# Fitting a minibinder to the arginines and aromatics of SdhE

How do you cover a greasy patch that is bordered by positive charge? A binder needs nonpolar side chains that fit the middle and polar ones that suit the arginines around it. That is the problem at this site on SdhE, an FAD assembly factor from Alphaproteobacteria.

Target sequence: MDVRRKKLLFQSEHCGIRENDFLLGRFAERRLSSLSDEQLDRYELLLKESDNDIYNWVTGRVPVPERHDHDVMAALISFAKEF

Starting minibinder, 71 residues: MSREVRRLLREFRRLLREFRRDARENGGDVDDDEANRAQRLYFRLAEEYEDEYGTVDGIKPLNRRLLRIIQ

Computed backbone of the complex, before any changes:
Amino acid sequence: MDVRRKKLLFQSEHCGIRENDFLLGRFAERRLSSLSDEQLDRYELLLKESDNDIYNWVTGRVPVPERHDHDVMAALISFAKEF
Amino acid sequence: MSREVRRLLREFRRLLREFRRDARENGGDVDDDEANRAQRLYFRLAEEYEDEYGTVDGIKPLNRRLLRIIQ
Repeated sequence: MDVRRKKLLFQSEHCGIRENDFLLGRFAERRLSSLSDEQLDRYELLLKESDNDIYNWVTGRVPVPERHDHDVMAALISFAKEF
Repeated sequence: MSREVRRLLREFRRLLREFRRDARENGGDVDDDEANRAQRLYFRLAEEYEDEYGTVDGIKPLNRRLLRIIQ
């Protein structure tokens, strides 16, 4: 795993709320190596959002905004449903 | 099964029974704060369960029951 992916993995595991540390950390651990550079760009932008917003989008509590309505978000939602 | 997984599982099952009872008695209304608390409890259980067993297959049906109630 390259340096960029290692940094994103660390960020994913330290989101700031326990549920996101789990969901995003496990997603990054298992899926980050298979993402393209463009998908990494989308994931990185997603990680800049607030923890509660990310949680609410990923779990379906709040609709996903247009700026994040893409393949990486769909993958993350699908990943969360595996639990 | 570890004490923590057993504790979380017992607590989550109790919460599901309460939600089922409330749904029957109150026409399906579930308090949003309680729904969020239940979902967060499930993910804590899933973390501990997957760490111990390598899978969540044994508890996935519980999450599906929760989602049917709160959605």

The target's F22, L23 and Y55 form the patch, with R18, R26, R30, R61 and the C-terminal F83 around it. The binder lays helix 2 across this surface, while a loop and helix 3 reach the C-terminus. Each round makes substitutions in the reference, the best design so far. All structures and binding changes here are computed by a model, not measured.

## The acidic edge and the target's C-terminus

Round 1 tries D51→L, which, per the model, probably lowers affinity for the target. The binder's D51, on helix 2, forms a salt bridge with the target's R26. Leucine is similar in size but uncharged, and the variant has no reliable placement on the target, suggesting that the charge matters. The starting design remains the reference.

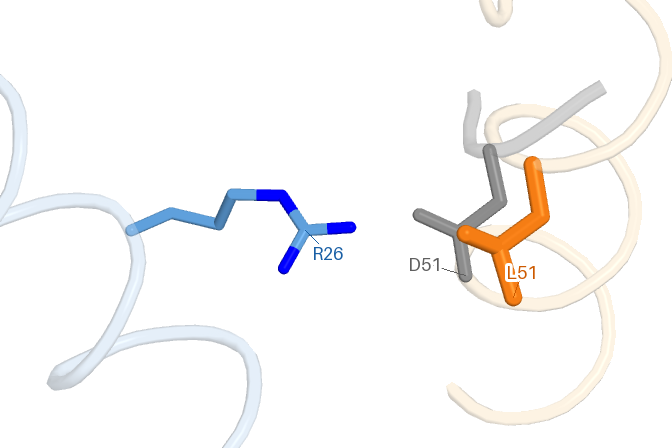
D51→L beside the target's R26, with the old side chain in gray, the new one in orange and target residues in blue. The close-ups each come from a single predicted structure, whose polar contacts are dashed; the text goes by what most predictions agree on, which may be fewer bonds.

Round 2 brings Y42→F, and according to the prediction it makes the binder worse at holding the target. Y42, on binder helix 2, rests against the target's F83 and hydrogen-bonds to its backbone. Phenylalanine keeps the ring but lacks the hydroxyl. The model cannot settle on a complex, plausibly because this design relies on that bond.

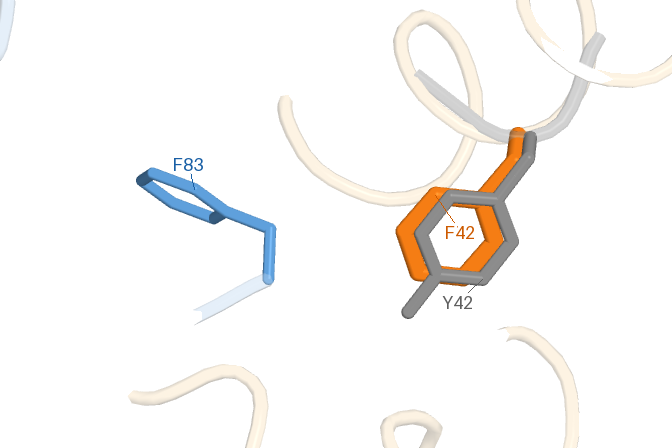
Y42→F next to the target's F83.

In round 3's N63→H/R64→Q variant, predicted recognition of the target improves over the reference. Both positions lie on binder helix 3. N63 only grazes the target's F83, whereas histidine packs against it and hydrogen-bonds to its backbone. Position 64 makes no lasting contact before or after, and the binder's N36 loses its hydrogen bond to the target's R61. The histidine is the more visible explanation, but the pair is tested together, and both are carried forward.

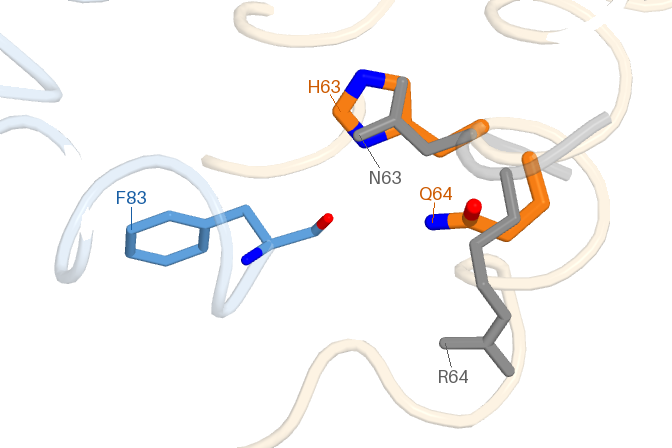
N63→H/R64→Q, shown with the target's F83.

## Along helix 2, from the arginines to the patch

When D32→E/E50→K is introduced in round 4, the modelled complex is far weaker. In the reference, the binder's D32 pairs with the target's R61, and its E50 with R26 and R30. The first substitution lengthens an acid, while the second puts a positive charge beside arginines. Repulsion is a reasonable guess for why no dependable arrangement emerges, though neither change is isolated.

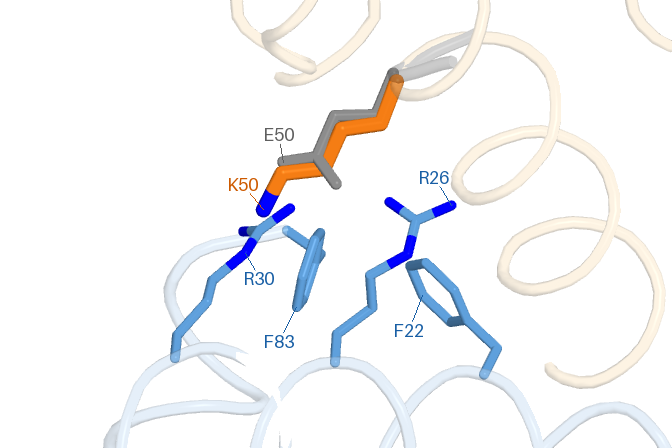
E50→K laid onto the earlier design's pose, near the target's F22, R26, R30 and F83.

Under Q39→M, in round 5, predicted affinity goes down. The binder's Q39 leans on the target's T59, and the less polar methionine reaches Y55 as well. Nearby contacts form with the target's R61 and N52, but farther along the helix the binder's R40 and A46 stop packing against the target's E19 and F22. The local gain may come at the cost of how the whole helix sits.

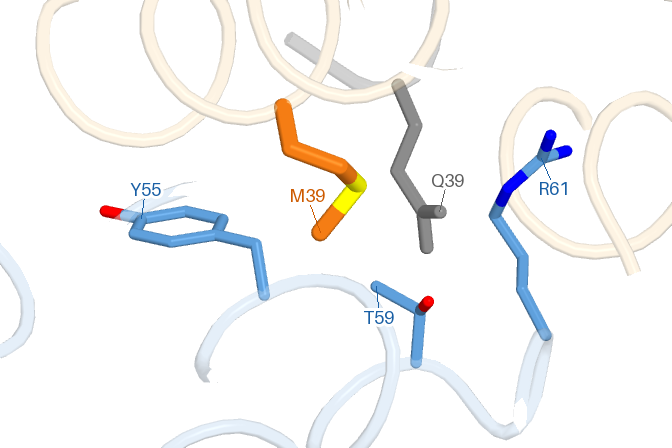
Q39→M with the target's Y55, T59 and R61.

Round 6 tests F43→W, which the model expects to lower affinity sharply. The binder's F43 sits in the heart of the patch, against the target's F22, L23, Y55 and T59. Tryptophan is also aromatic, but its larger ring system may not fit, and the variant finds no convincing way to dock.

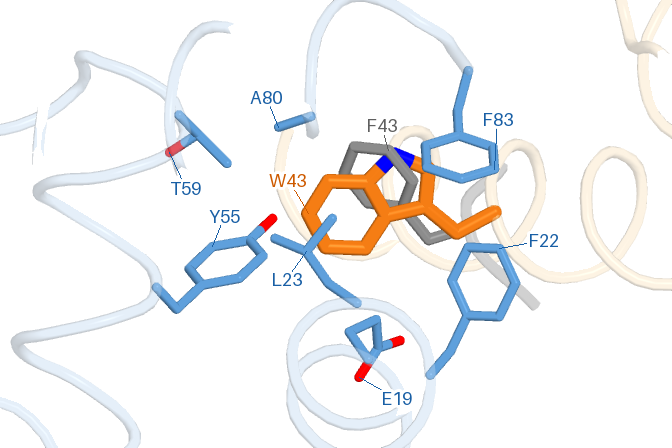
F43→W among the target's E19, F22, L23, Y55, T59, A80 and F83.

In round 7, N36→M is predicted to make the binder worse at holding the target. N36, on binder helix 2, only brushes the target's Y55 and R61, while methionine packs against N52 and Y55. The added packing does not explain the loss, though a nonpolar chain may be a poor neighbor for R61.

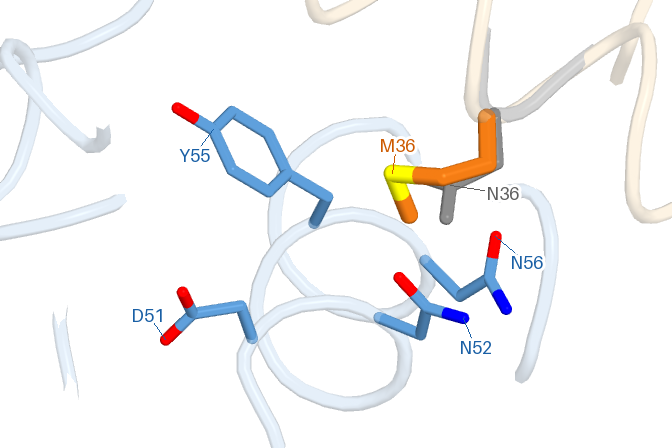
N36→M, with the old binder laid onto the new pose, near the target's D51, N52, Y55 and N56.

In the F43→M/I70→V variant of round 8, computed recognition is far poorer than in the reference, and no trustworthy complex appears. Methionine replaces the binder's flat ring in the patch with a flexible chain. Valine shortens I70, a helix 3 residue that scarcely reaches the target's R61. Losing the ring seems the likelier cause, but the pairing leaves that open.

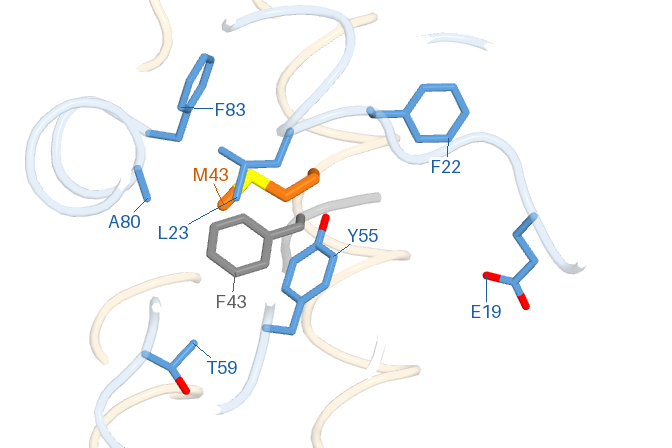
F43→M, surrounded by the target's E19, F22, L23, Y55, T59, A80 and F83.

When round 9 introduces A35→W, the predicted complex is much weaker. The binder's A35, on helix 2, is only just in reach of the target's R61. With tryptophan there, the model cannot place the binder with confidence. Light contact evidently need not mean room for a large ring.

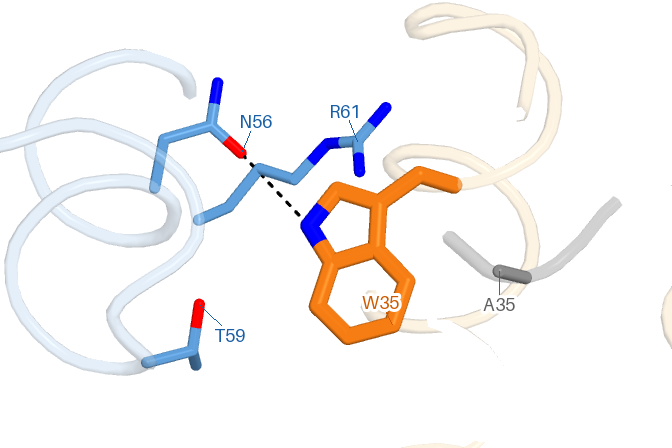
A35→W near the target's N56, T59 and R61.

## Around the target's R61 and F83

Under round 10's N36→D, predicted affinity goes up. Like the asparagine, the binder's new aspartate lightly touches the target's Y55 and R61, and it also skims N56. Meanwhile, the binder's Q39 stops packing on the target's T59. These contacts explain little, but a negative charge near R61 could be favorable, which would also fit methionine's result here. D36 joins the reference.

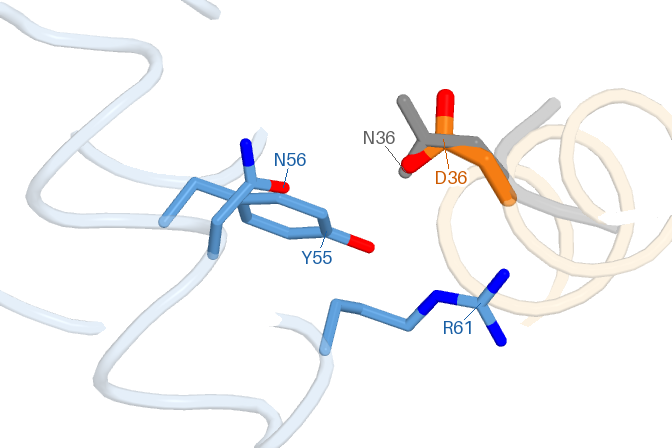
N36→D with the target's Y55, N56 and R61.

Round 11 returns to Y42→F, which, per the model, probably boosts affinity. The binder's ring still packs on the target's F83, without the hydrogen bond. Elsewhere, the binder's D33 gains a salt bridge to the target's R61, Q64 hydrogen-bonds to the backbone of the target's K81, and L67 packs against that lysine. The binder's F43 loses touch with the target's T59.

Why the reversal from round 2? The binder now carries H63, Q64 and D36, and H63 offers its own hydrogen bond to the backbone of the target's F83, perhaps making the hydroxyl dispensable. F42 is carried forward.

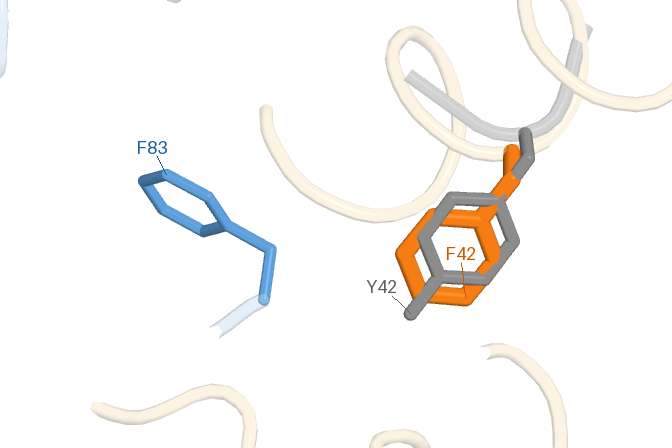
Y42→F against the target's F83.

According to the prediction, round 12's D32→W makes the binder much worse at holding the target. By now the binder's D32 has only a glancing contact with the target's R61, yet tryptophan leaves the complex without a reliable structure. Lost charge near the arginine, added bulk or both could be responsible.

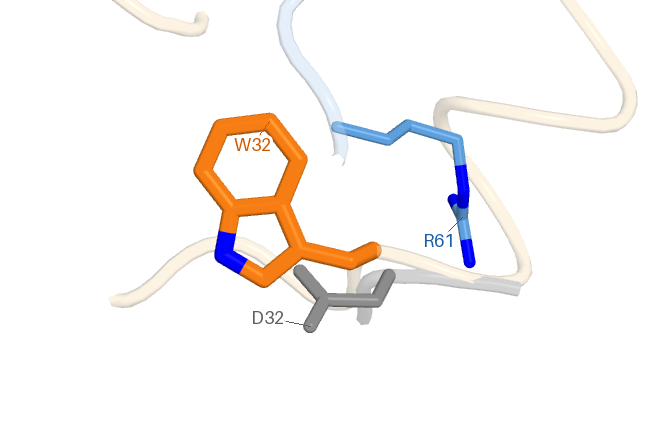
D32→W laid onto the earlier design's pose, beside the target's R61.

In round 13's D32→W/Q39→L variant, modelled recognition falls far below that of the reference. Besides the tryptophan near the target's R61, leucine replaces a binder glutamine that lightly meets the target's Y55 and T59. No stable placement emerges. Since the tryptophan does this alone, the round says little about leucine.

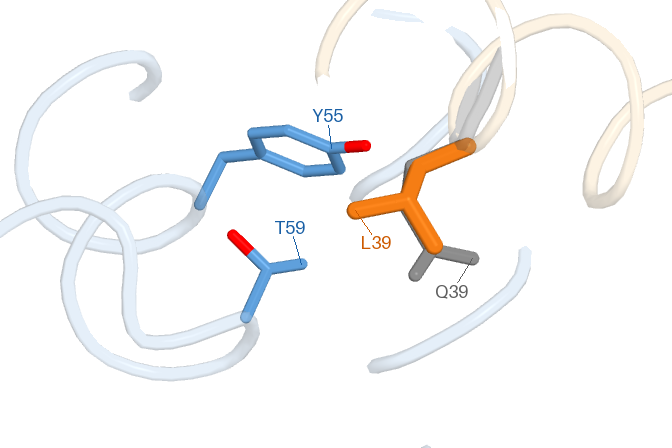
Q39→L laid onto the earlier design's pose, with the target's Y55 and T59.

When D29→V/D32→W is introduced in round 14, the computed complex is far weaker, and its geometry is uncertain. The binder's D29 lies in a loop with no persistent target contact. Making it valine removes another acid and does not offset the tryptophan near the target's R61.

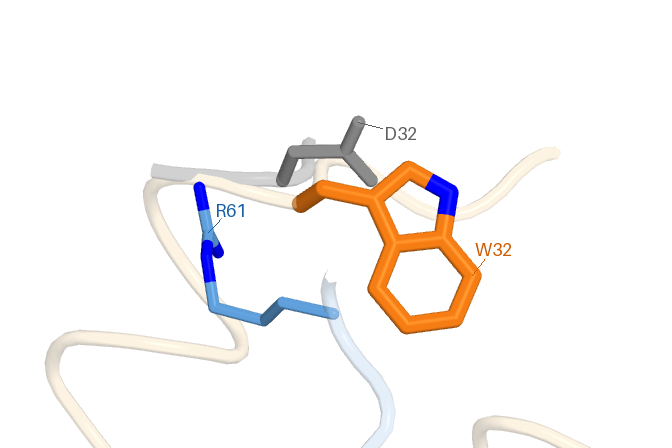
D32→W laid onto the earlier design's pose, facing the target's R61.

Under Q39→L alone, in round 15, predicted affinity drops steeply. Leucine packs on the target's R61, where glutamine skirted Y55 and T59. The binder's D32 takes over the salt bridge to R61 from D33, and its D36 no longer packs on that arginine. The binder's H63 gains packing on the target's K81, but its R44 loses packing on the target's R18. As with methionine, a nonpolar side chain here seems to disturb the wider interface.

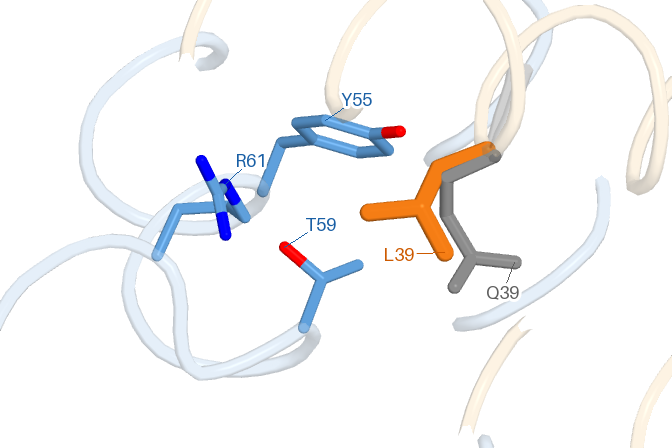
Q39→L with the target's Y55, T59 and R61.

Round 16 tries D33→W/V56→S, which the model expects to lower affinity greatly. Tryptophan removes the acid that bridges binder helix 2 to the target's R61. Serine puts a small polar group in the binder's loop, where V56 packed on the target's F83. Either change could explain the lack of a credible complex.

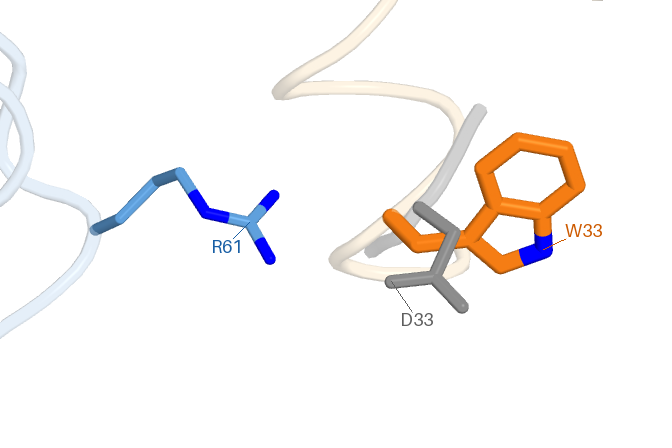
D33→W laid onto the earlier design's pose, next to the target's R61.

## The whole interface

The best design is the round 11 variant, carrying N36→D/Y42→F/N63→H/R64→Q. Its interface is modelled with confidence, and it is predicted to bind far better than the starting design.

Its sequence: MSREVRRLLREFRRLLREFRRDARENGGDVDDDEADRAQRLFFRLAEEYEDEYGTVDGIKPLHQRLLRIIQ

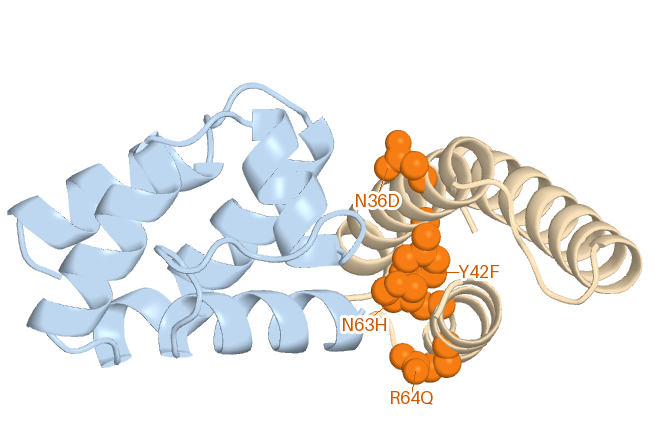
The whole final complex, with the target in pale blue, the binder in pale orange and side chains that differ from the start as orange spheres.

The predictions favor a binder with phenylalanine at 43, seated against the target's F22, L23 and Y55, and acids facing the arginines. The binder's D33 and D36 form salt bridges with the target's R61, its E50 with R26 and R30, and its D51 with R26. The binder's E47 and E48 pair with the target's R18, and its R40 with the target's E19, though these three are never varied.

At the target's C-terminus, the predictions favor nonpolar packing on F83 from the binder's F42, A46 and V56, with polar K60, H63 and Q64 hydrogen-bonding to the target's backbone. Phenylalanine at 42 is preferred only in the later design, where H63, Q64 and D36 are present.

What the predictions disfavor is tryptophan at binder positions 32, 35 or 43, and nonpolar replacements at 36, 39 or 51. Near this target's arginines, they favor keeping the binder's side chains compact and polar, and often acidic.